# Fitting a nanobody to a probable Fe(2+)-trafficking protein

How does a binder cover a surface where oily and charged side chains lie side by side? This site, on a probable Fe(2+)-trafficking protein from Myxococcota, mixes both across helices and loops, and burying its nonpolar parts risks leaving its charges without partners.

Target: MARNVTCIKLGREAEGLEKPPFKGDLGQRVFDNVSKDAWRMWLEHSKMLINEYRLDLTSEQGQRIWMTELEKYFWGDGSELPPEFQPKG

Starting nanobody: QVQLQESGGGLVAAGGSLRLSCAASGNISSIFLTGWYRQAPGKERELVASIFDDGSTGYADSVKGRFTISRDNAKNTVYLAMASLKPEDTAVYYCAAIVMLSADDADSVPPFYSYWGQGTQVTVSS

Folding the sequences together gives this model.
């Protein structure tokens, strides 16, 4: 059964992902708050970032930057680790 | 699993051309991007060119206009056509296939896993 989320990027109810895109707190946050359509938008955006910044996704640093930009894409300037993090959630 | 086999390296005079091949086998439908990387002695490995699953491409500034990455889907092979070669292009060239993991994978953080070829030497003589 398809599930809906209140998509943080689209600002409305939309079909969510069937499962988290990866394990961990950020993956769960995406699963809870990001629709399929918004996730596809991020993936396309990330290809431009990979090319523009010449990110090396084989490296730990390249992947860390990719994940930082993911968080920034959906939650604004998320490069600063969660000073606005909601402890309950 | 993805397996990669590079070929096409060798010795070439400055100004010459060479075409590298990266033949992929195994679970190739999961590849998000394939990249050519190079590492010269005493230097860090660098991304030279990339081709994404949708066919879009990217290049390092140092090779733009001289190198072209392409893919032949019928042969599951990614190519790097190198023209106007310079001595500073001398390096071991590696292809890597980068697969996006999911929450079903045991170690999906960070969410990318890399499969590597064994490398092929390119030597550009002055």
């Amino acid at each position: 059964m398809a599930r809906n989320v209140t998509c943080i990027k689209l600002g409305r109810e939309a079909e969510g992902l069937e499962k988290p895109p990866f394990k961990g707190d950020l993956g769960q946050r995406v699963f809870d708050n990001v629709s399929k359509d918004a996730w596809r938008m991020w993936l396309e955006h990330s290809k431009m970032l990979i090319n523009e910044y010449r990110l090396d996704l084989t490296s730990e640093q390249g992947q860390r930057i990719w994940m930082t930009e993911l968080e920034k894409y959906f939650w604004g300037d998320g490069s600063e680790l969660p000073p606005e993090f909601q402890p309950k959630g | 699993q993805v397996q990669l086999q590079e070929s096409g390296g060798g010795l070439v005079a400055a100004g010459g051309s060479l075409r590298l091949s990266c033949a992929a086998s195994g679970n190739i439908s999961s590849i998000f991007l394939t990249g050519w990387y190079r590492q010269a002695p005493g230097k860090e490995r660098e991304l030279v060119a990339s081709i994404f699953d949708d066919g879009s491409t990217g290049y390092a500034d140092s090779v733009k206009g001289r190198f072209t990455i392409s893919r032949d889907n019928a042969k599951n092979t990614v190519y790097l056509a190198m023209a106007s070669l310079k001595p500073e292009d001398t390096a071991v060239y590696y292809c890597a296939a980068i697969v996006m993991l999911s929450a079903d994978d045991a170690d999906s953080v960070p969410p990318f896993y890399s499969y590597w070829g064994q490398g092929t030497q390119v030597t550009v003589s002055s």

Every structure and every effect on binding here is computed, not measured. Residues are numbered sequentially along each chain, not by an antibody scheme, and belong to the nanobody unless marked as the target's. Each candidate is compared with the reference, the best design so far.

## Ile98→Val

Q: Is the Ile98→Val candidate predicted to bind the target more strongly?

A: Yes, it is, and it becomes the reference. In CDR3, Ile98 rests against target Thr58, whereas the shorter valine meets target Leu57, as Leu33 now does too. Removing one carbon may let the nanobody settle around that leucine.

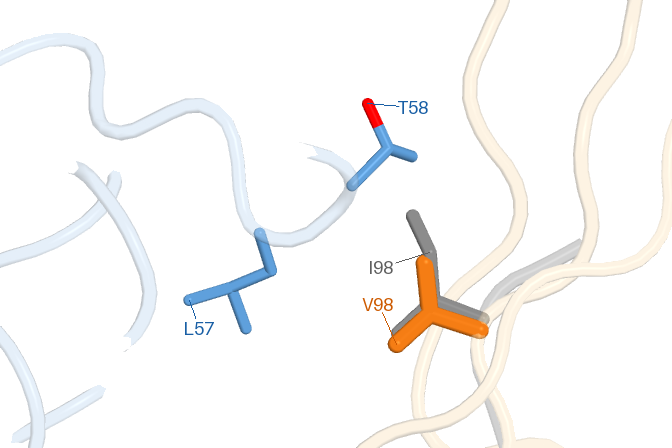
Ile98→Val near target Leu57 and Thr58, with the old side chain gray, the new one orange and target residues blue. These views use one predicted model apiece and draw its polar contacts as dashes; the text counts only contacts that most of the models share.

## Phe32→Gln

Q: Should Phe32→Gln be avoided?

A: Yes, predicted binding drops sharply. The CDR1 ring lies against target Lys47 and Leu57, while glutamine finds no lasting partner. Contacts made by Thr57, Met100 and Val109 also vanish, suggesting that the ring steadies the wider interface.

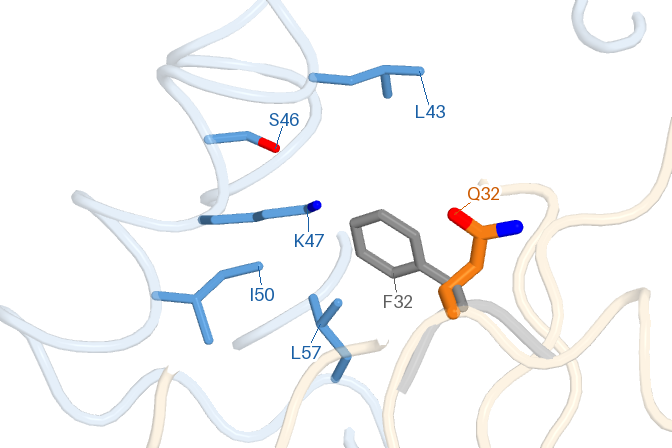
Phe32→Gln beside target Leu43, Lys47, Ile50 and Leu57.

## Phe52→Gly, Asp105→Asn and Phe112→Met

Q: What consequence do Phe52→Gly, Asp105→Asn and Phe112→Met have for binding?

A: Modelled binding becomes much weaker. Phe52 in CDR2 covers target Lys47, Ile50 and Asn51, which glycine cannot do. In CDR3, Met112 keeps the old ring's partners, and Asn105 gives up only a glancing touch. Losing the Phe52 ring is the likeliest cause, though it is not tested alone.

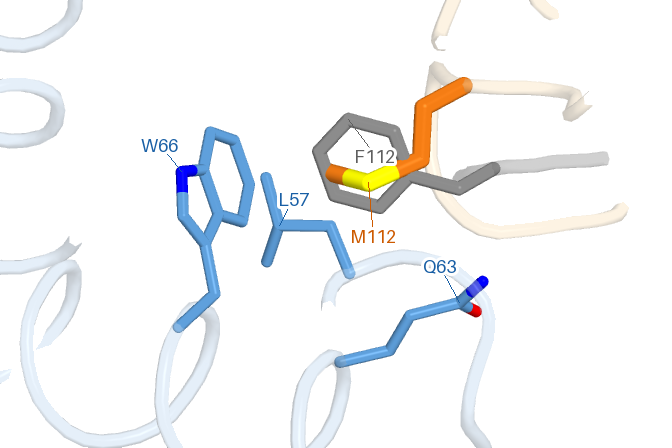
Phe112→Met among target Leu57, Gln63 and Trp66.

## Gly58→Ala, Asp105→Tyr and Ser108→Asn

Q: Together, Gly58→Ala, Asp105→Tyr and Ser108→Asn would impair recognition of the target. True?

A: True, recognition is predicted to suffer. Asn108 loses serine's contact with target Phe22 and its hydrogen bond to the backbone of target Lys23. Ala58 in CDR2 presses closer to target Asn51, but Thr57's backbone hydrogen bond to that residue disappears. Tyr105 stays peripheral, so the lost bonds may explain the decline.

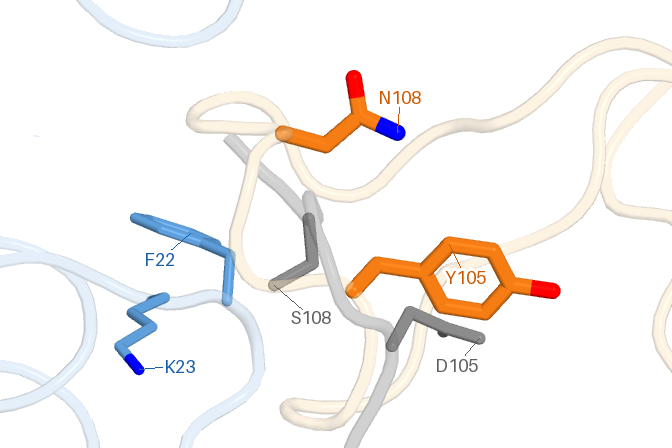
Ser108→Asn and Asp105→Tyr near target Phe22 and Lys23.

## Ser50→Lys, Gly58→Arg and Phe112→Leu

Q: Do Ser50→Lys, Gly58→Arg and Phe112→Leu undermine what the reference does well?

A: Yes, computed binding falls a long way. Arg58 brings positive charge close to target Arg54, and Lys50, also in CDR2, only skims the surface. Phe52 and Thr57 both lose their hold on target Asn51, while Leu112 retains the old ring's partners. Repulsion and crowding around CDR2 are plausible causes.

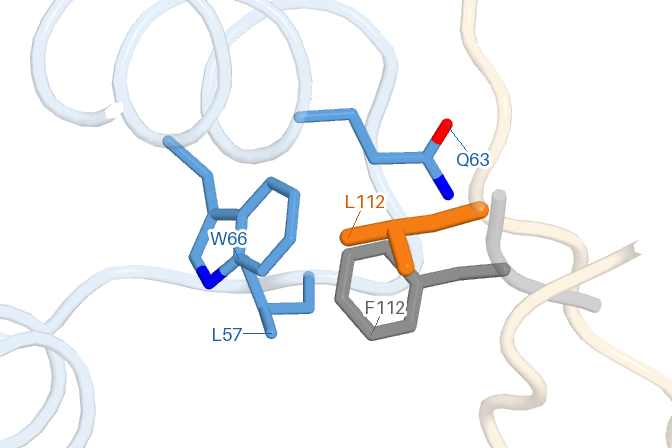
Phe112→Leu among target Leu57, Gln63 and Trp66.

## Ser102→Thr

Q: Is the Ser102→Thr candidate expected to bind more strongly?

A: No, it appears comparable, and the reference stands. Serine in CDR3 brushes the target loop at Lys19, Pro21 and Phe22. Threonine, with its extra methyl, sits more firmly against that lysine but brings no evident benefit.

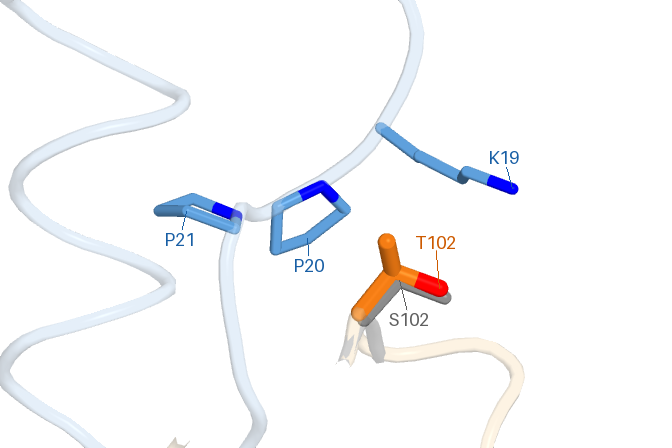
Ser102→Thr beside target Lys19, Pro20 and Pro21.

## Gly58→Asn, Met100→Leu and Ser102→Pro

Q: Should the combination of Gly58→Asn, Met100→Leu and Ser102→Pro be avoided?

A: Yes, binding drops in the prediction. Leu100 in CDR3 trades target Leu43 for target Trp39, and Pro102 only grazes the target loop. Asn58 reaches target Asn51 while Phe52 loses it. Every side chain tried at position 58 accompanies a neighbour's loss of that asparagine, hinting that space is tight.

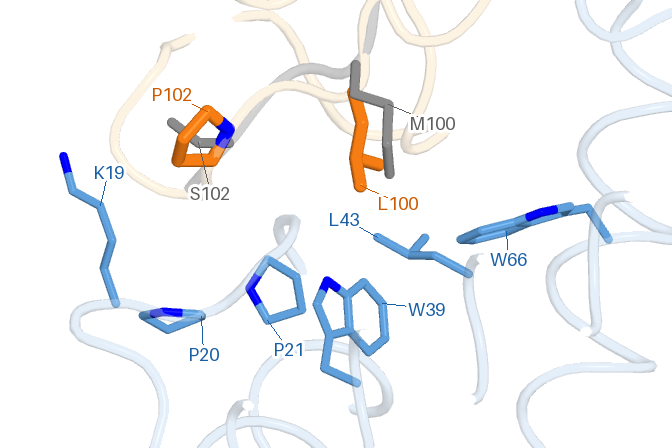
Met100→Leu and Ser102→Pro near target Lys19, Pro21, Trp39 and Leu43.

## Ser102→Thr, Pro111→Ile and Ser114→Thr

Q: What do Ser102→Thr, Pro111→Ile and Ser114→Thr do to binding?

A: It is predicted to weaken. Ile111 keeps proline's partners, target Phe22, Trp66 and Met67, and Thr114 stays on target Thr58. However, Leu33 and Val98 both leave target Leu57. Since Thr102 is neutral alone, lost proline rigidity or added bulk at position 114 may be shifting CDR3.

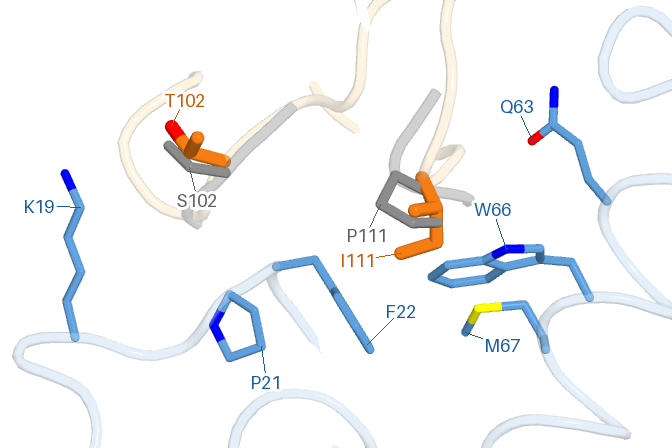
Pro111→Ile and Ser102→Thr near target Lys19, Phe22, Trp66 and Met67.

## Ser56→Gly

Q: Ser56→Gly would impair recognition of the target. True?

A: Not true; modelled recognition holds steady, and the reference is kept. This CDR2 serine makes only faint contact with target Lys47, so glycine has little to lose. Asp104 also eases away from target Lys19 without apparent cost.

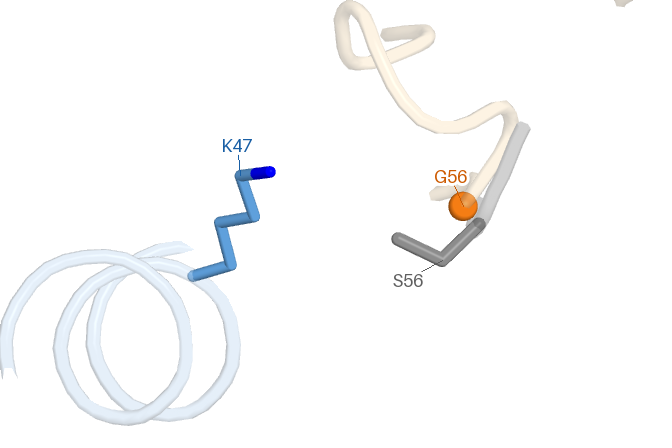
Ser56→Gly near target Lys47.

## Asp53→Tyr

Q: Does Asp53→Tyr undermine the reference's hold on the target?

A: Yes, predicted binding declines. Asp53 in CDR2 forms a salt bridge with target Lys47, which the uncharged tyrosine merely brushes. Phe32 loses that lysine too, and Thr57 loses its bond to target Asn51. The charge pair probably positions the surrounding contacts.

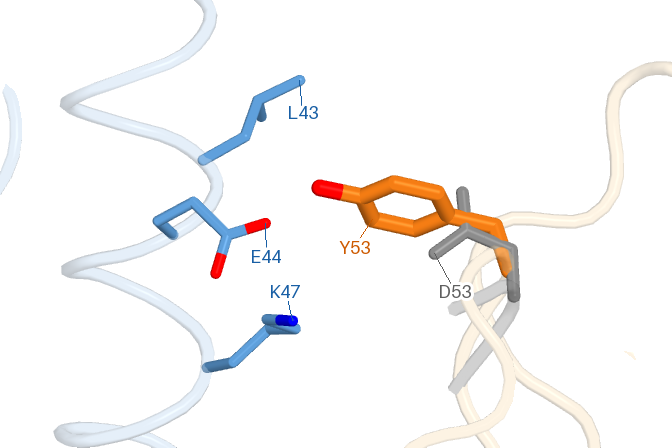
Asp53→Tyr beside target Leu43, Glu44 and Lys47.

## Ser102→Thr, Ala106→Ser and Pro110→Leu

Q: Is the candidate with Ser102→Thr, Ala106→Ser and Pro110→Leu predicted to bind more strongly?

A: Yes, and all three swaps enter the reference. Pro110 in CDR3 touches only target Gln63, whereas leucine also reaches target Glu60 and Arg64, presumably along their carbon stems. Thr102 meets target Lys19. Ser106 lacks alanine's backbone hydrogen bond to target Lys23, but Asp107 gains a salt bridge there. Leu110 is a plausible contributor, though its effect is not isolated.

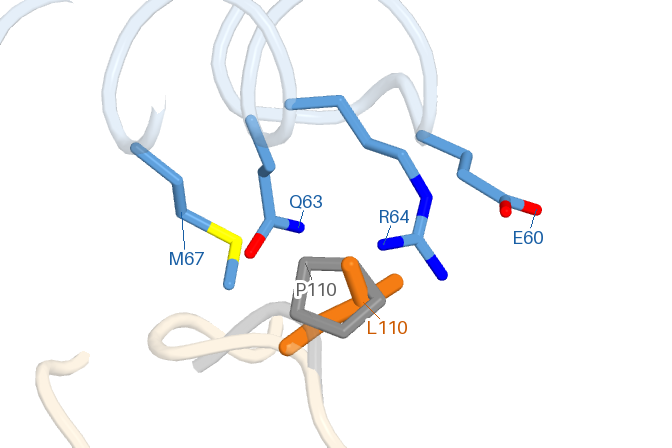
Pro110→Leu beside target Glu60, Gln63, Arg64 and Met67.

## Phe32→Leu, Asp54→Pro and Val98→Leu

Q: Should Phe32→Leu, Asp54→Pro and Val98→Leu be avoided as a set?

A: Yes, computed binding drops steeply. Leu32 holds none of the ring's partners, target Lys47, Ile50 and Leu57. Pro54 removes a CDR2 salt bridge to that lysine, and Leu98's added contact with target Thr58 does not compensate. With both glutamine and leucine losing touch, position 32 seems to need the ring's size and shape.

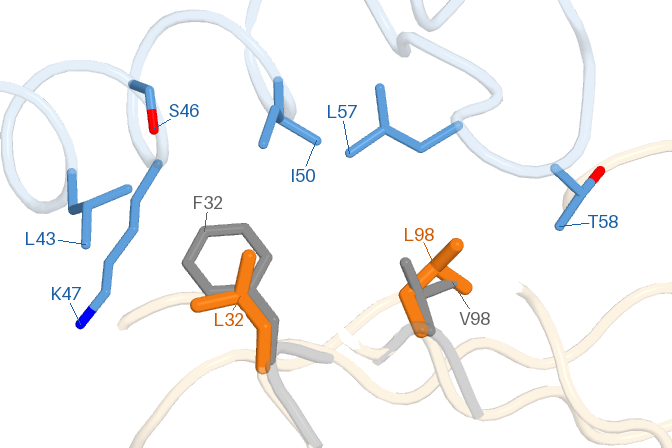
Phe32→Leu and Val98→Leu near target Lys47, Ile50, Leu57 and Thr58.

## Thr102→Trp

Q: What consequence does Thr102→Trp have for binding?

A: Essentially none is predicted, so threonine stays. Tryptophan extends the contact from target Lys19 to target Leu17, Pro20 and Pro21, and Met100 reaches target Trp39. The contacts do not explain why this wider coverage earns nothing.

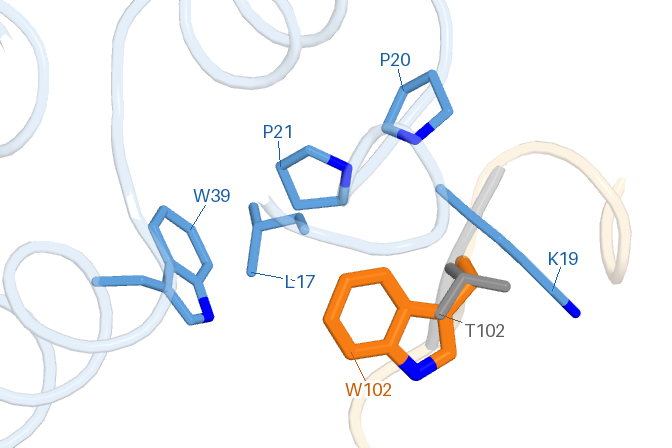
Thr102→Trp beside target Leu17, Lys19, Pro20 and Pro21.

## Phe52→Gly, Val98→Ile and Ser108→Tyr

Q: Phe52→Gly, Val98→Ile and Ser108→Tyr would jointly impair recognition. True?

A: True, the prediction is for poorer recognition. Gly52 again forfeits the ring's cover of target Lys47, Ile50 and Asn51. Ile98 touches target Leu57 and Thr58 but reverses an earlier favorable swap, and Tyr108, like the serine in this reference, only grazes target Lys23. The first two swaps may share the cost.

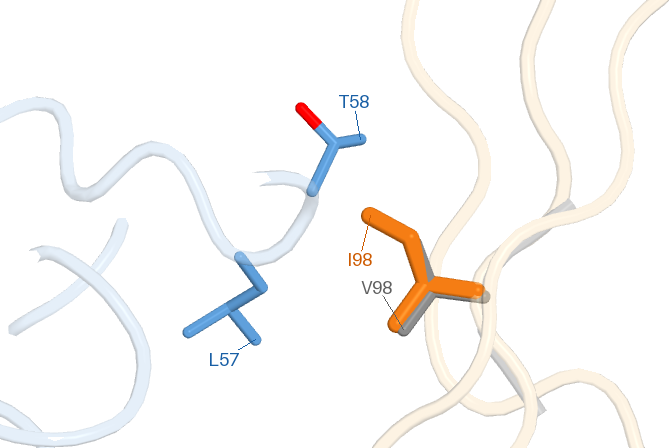
Val98→Ile beside target Leu57 and Thr58.

## Ser108→Asp, Val109→Gly and Ser114→Ala

Q: Do Ser108→Asp, Val109→Gly and Ser114→Ala undermine what the reference does well?

A: No, they are predicted to build on it, and this candidate becomes the reference. Asp108 gains a backbone hydrogen bond with target Arg64, and Ala114 remains against target Thr58. Gly109 gives up valine's close contact with target Lys23, and Asp107's salt bridge there goes too. Glycine's flexibility may let CDR3 turn toward the arginine, but the swaps' effects cannot be separated.

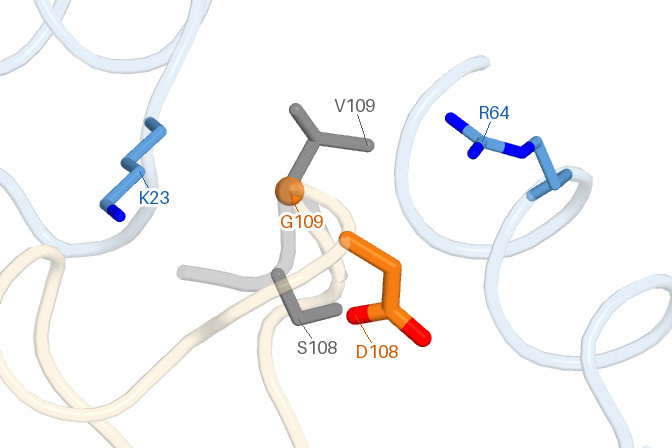
Val109→Gly and Ser108→Asp near target Lys23 and Arg64.

## Gly109→Asp

Q: Is the Gly109→Asp candidate expected to bind more strongly?

A: No, it looks about the same, so glycine stays. Aspartate leans on target Lys23 and forms a salt bridge with target Arg64, while Asp108 loses its bond to that arginine. One interaction appears simply to replace another.

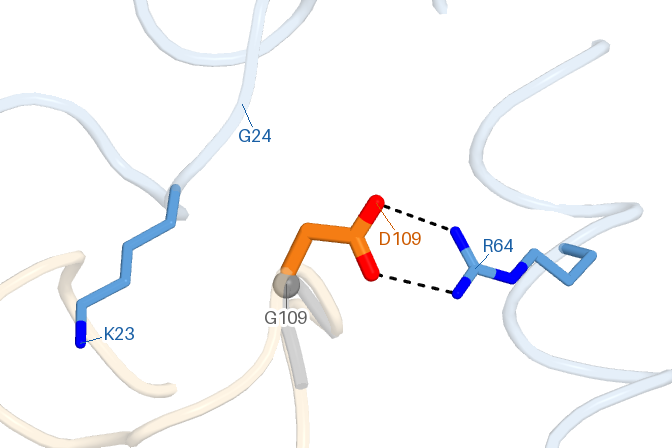
Gly109→Asp near target Lys23, Gly24 and Arg64.

## Ser106→Asp, Asp108→Tyr and Gly109→Asn

Q: Should Ser106→Asp, Asp108→Tyr and Gly109→Asn be avoided together?

A: Yes, modelled binding weakens. Ser106 has a backbone hydrogen bond to target Lys23 in this reference, and aspartate loses it. Tyr108 lets go of target Arg64. Asn109 and Asp107 both engage the lysine, but nothing replaces the link to the arginine, which may account for the decline.

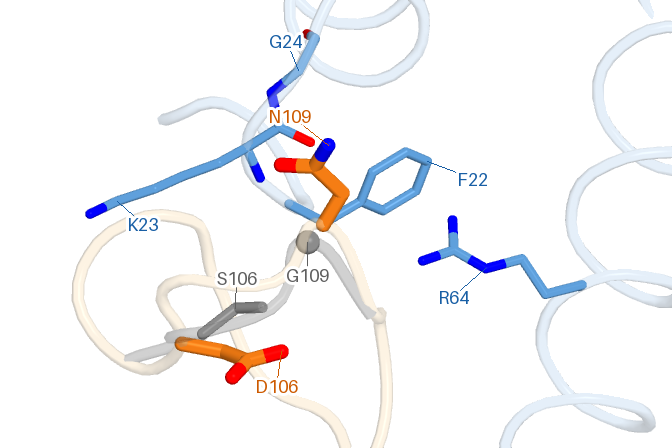
Gly109→Asn and Ser106→Asp near target Phe22, Lys23 and Arg64.

## What this target wants from a binder

The best design carries Ile98→Val, Ser102→Thr, Ala106→Ser, Ser108→Asp, Val109→Gly, Pro110→Leu and Ser114→Ala, all in CDR3. It is predicted to bind far better than the starting nanobody, with a confidently modelled interface.

Final nanobody: QVQLQESGGGLVAAGGSLRLSCAASGNISSIFLTGWYRQAPGKERELVASIFDDGSTGYADSVKGRFTISRDNAKNTVYLAMASLKPEDTAVYYCAAVVMLTADDSDDGLPFYAYWGQGTQVTVSS

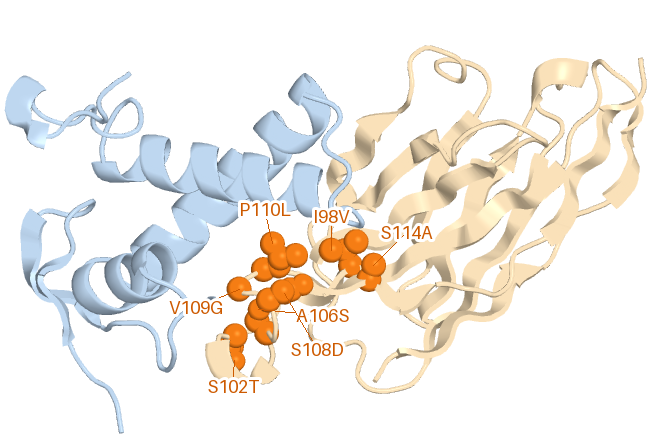
The final complex, with the target pale blue, the nanobody pale orange and side chains that differ from the start as orange spheres.

The predictions favor aromatic rings at positions 32 and 52 over target Lys47 and Ile50, with Asp53 and Asp54 pairing with the lysine's charge. They favor a compact valine at 98 against target Leu57. Nonpolar Leu110, Pro111 and Phe112 cover the target helix from Glu60 to Met67, and an aspartate at 108 or 109 engages target Arg64. Some of these preferences rest on combined swaps and are less certain.

Positions 56 and 102 tolerate the single swaps tried, and extra contact at 102 brings no predicted gain. The predictions argue against removing the rings at 32 and 52 or the charge at 53. More tentatively, they discourage replacing Pro111, adding a side chain at 58, or placing positive charge near target Arg54.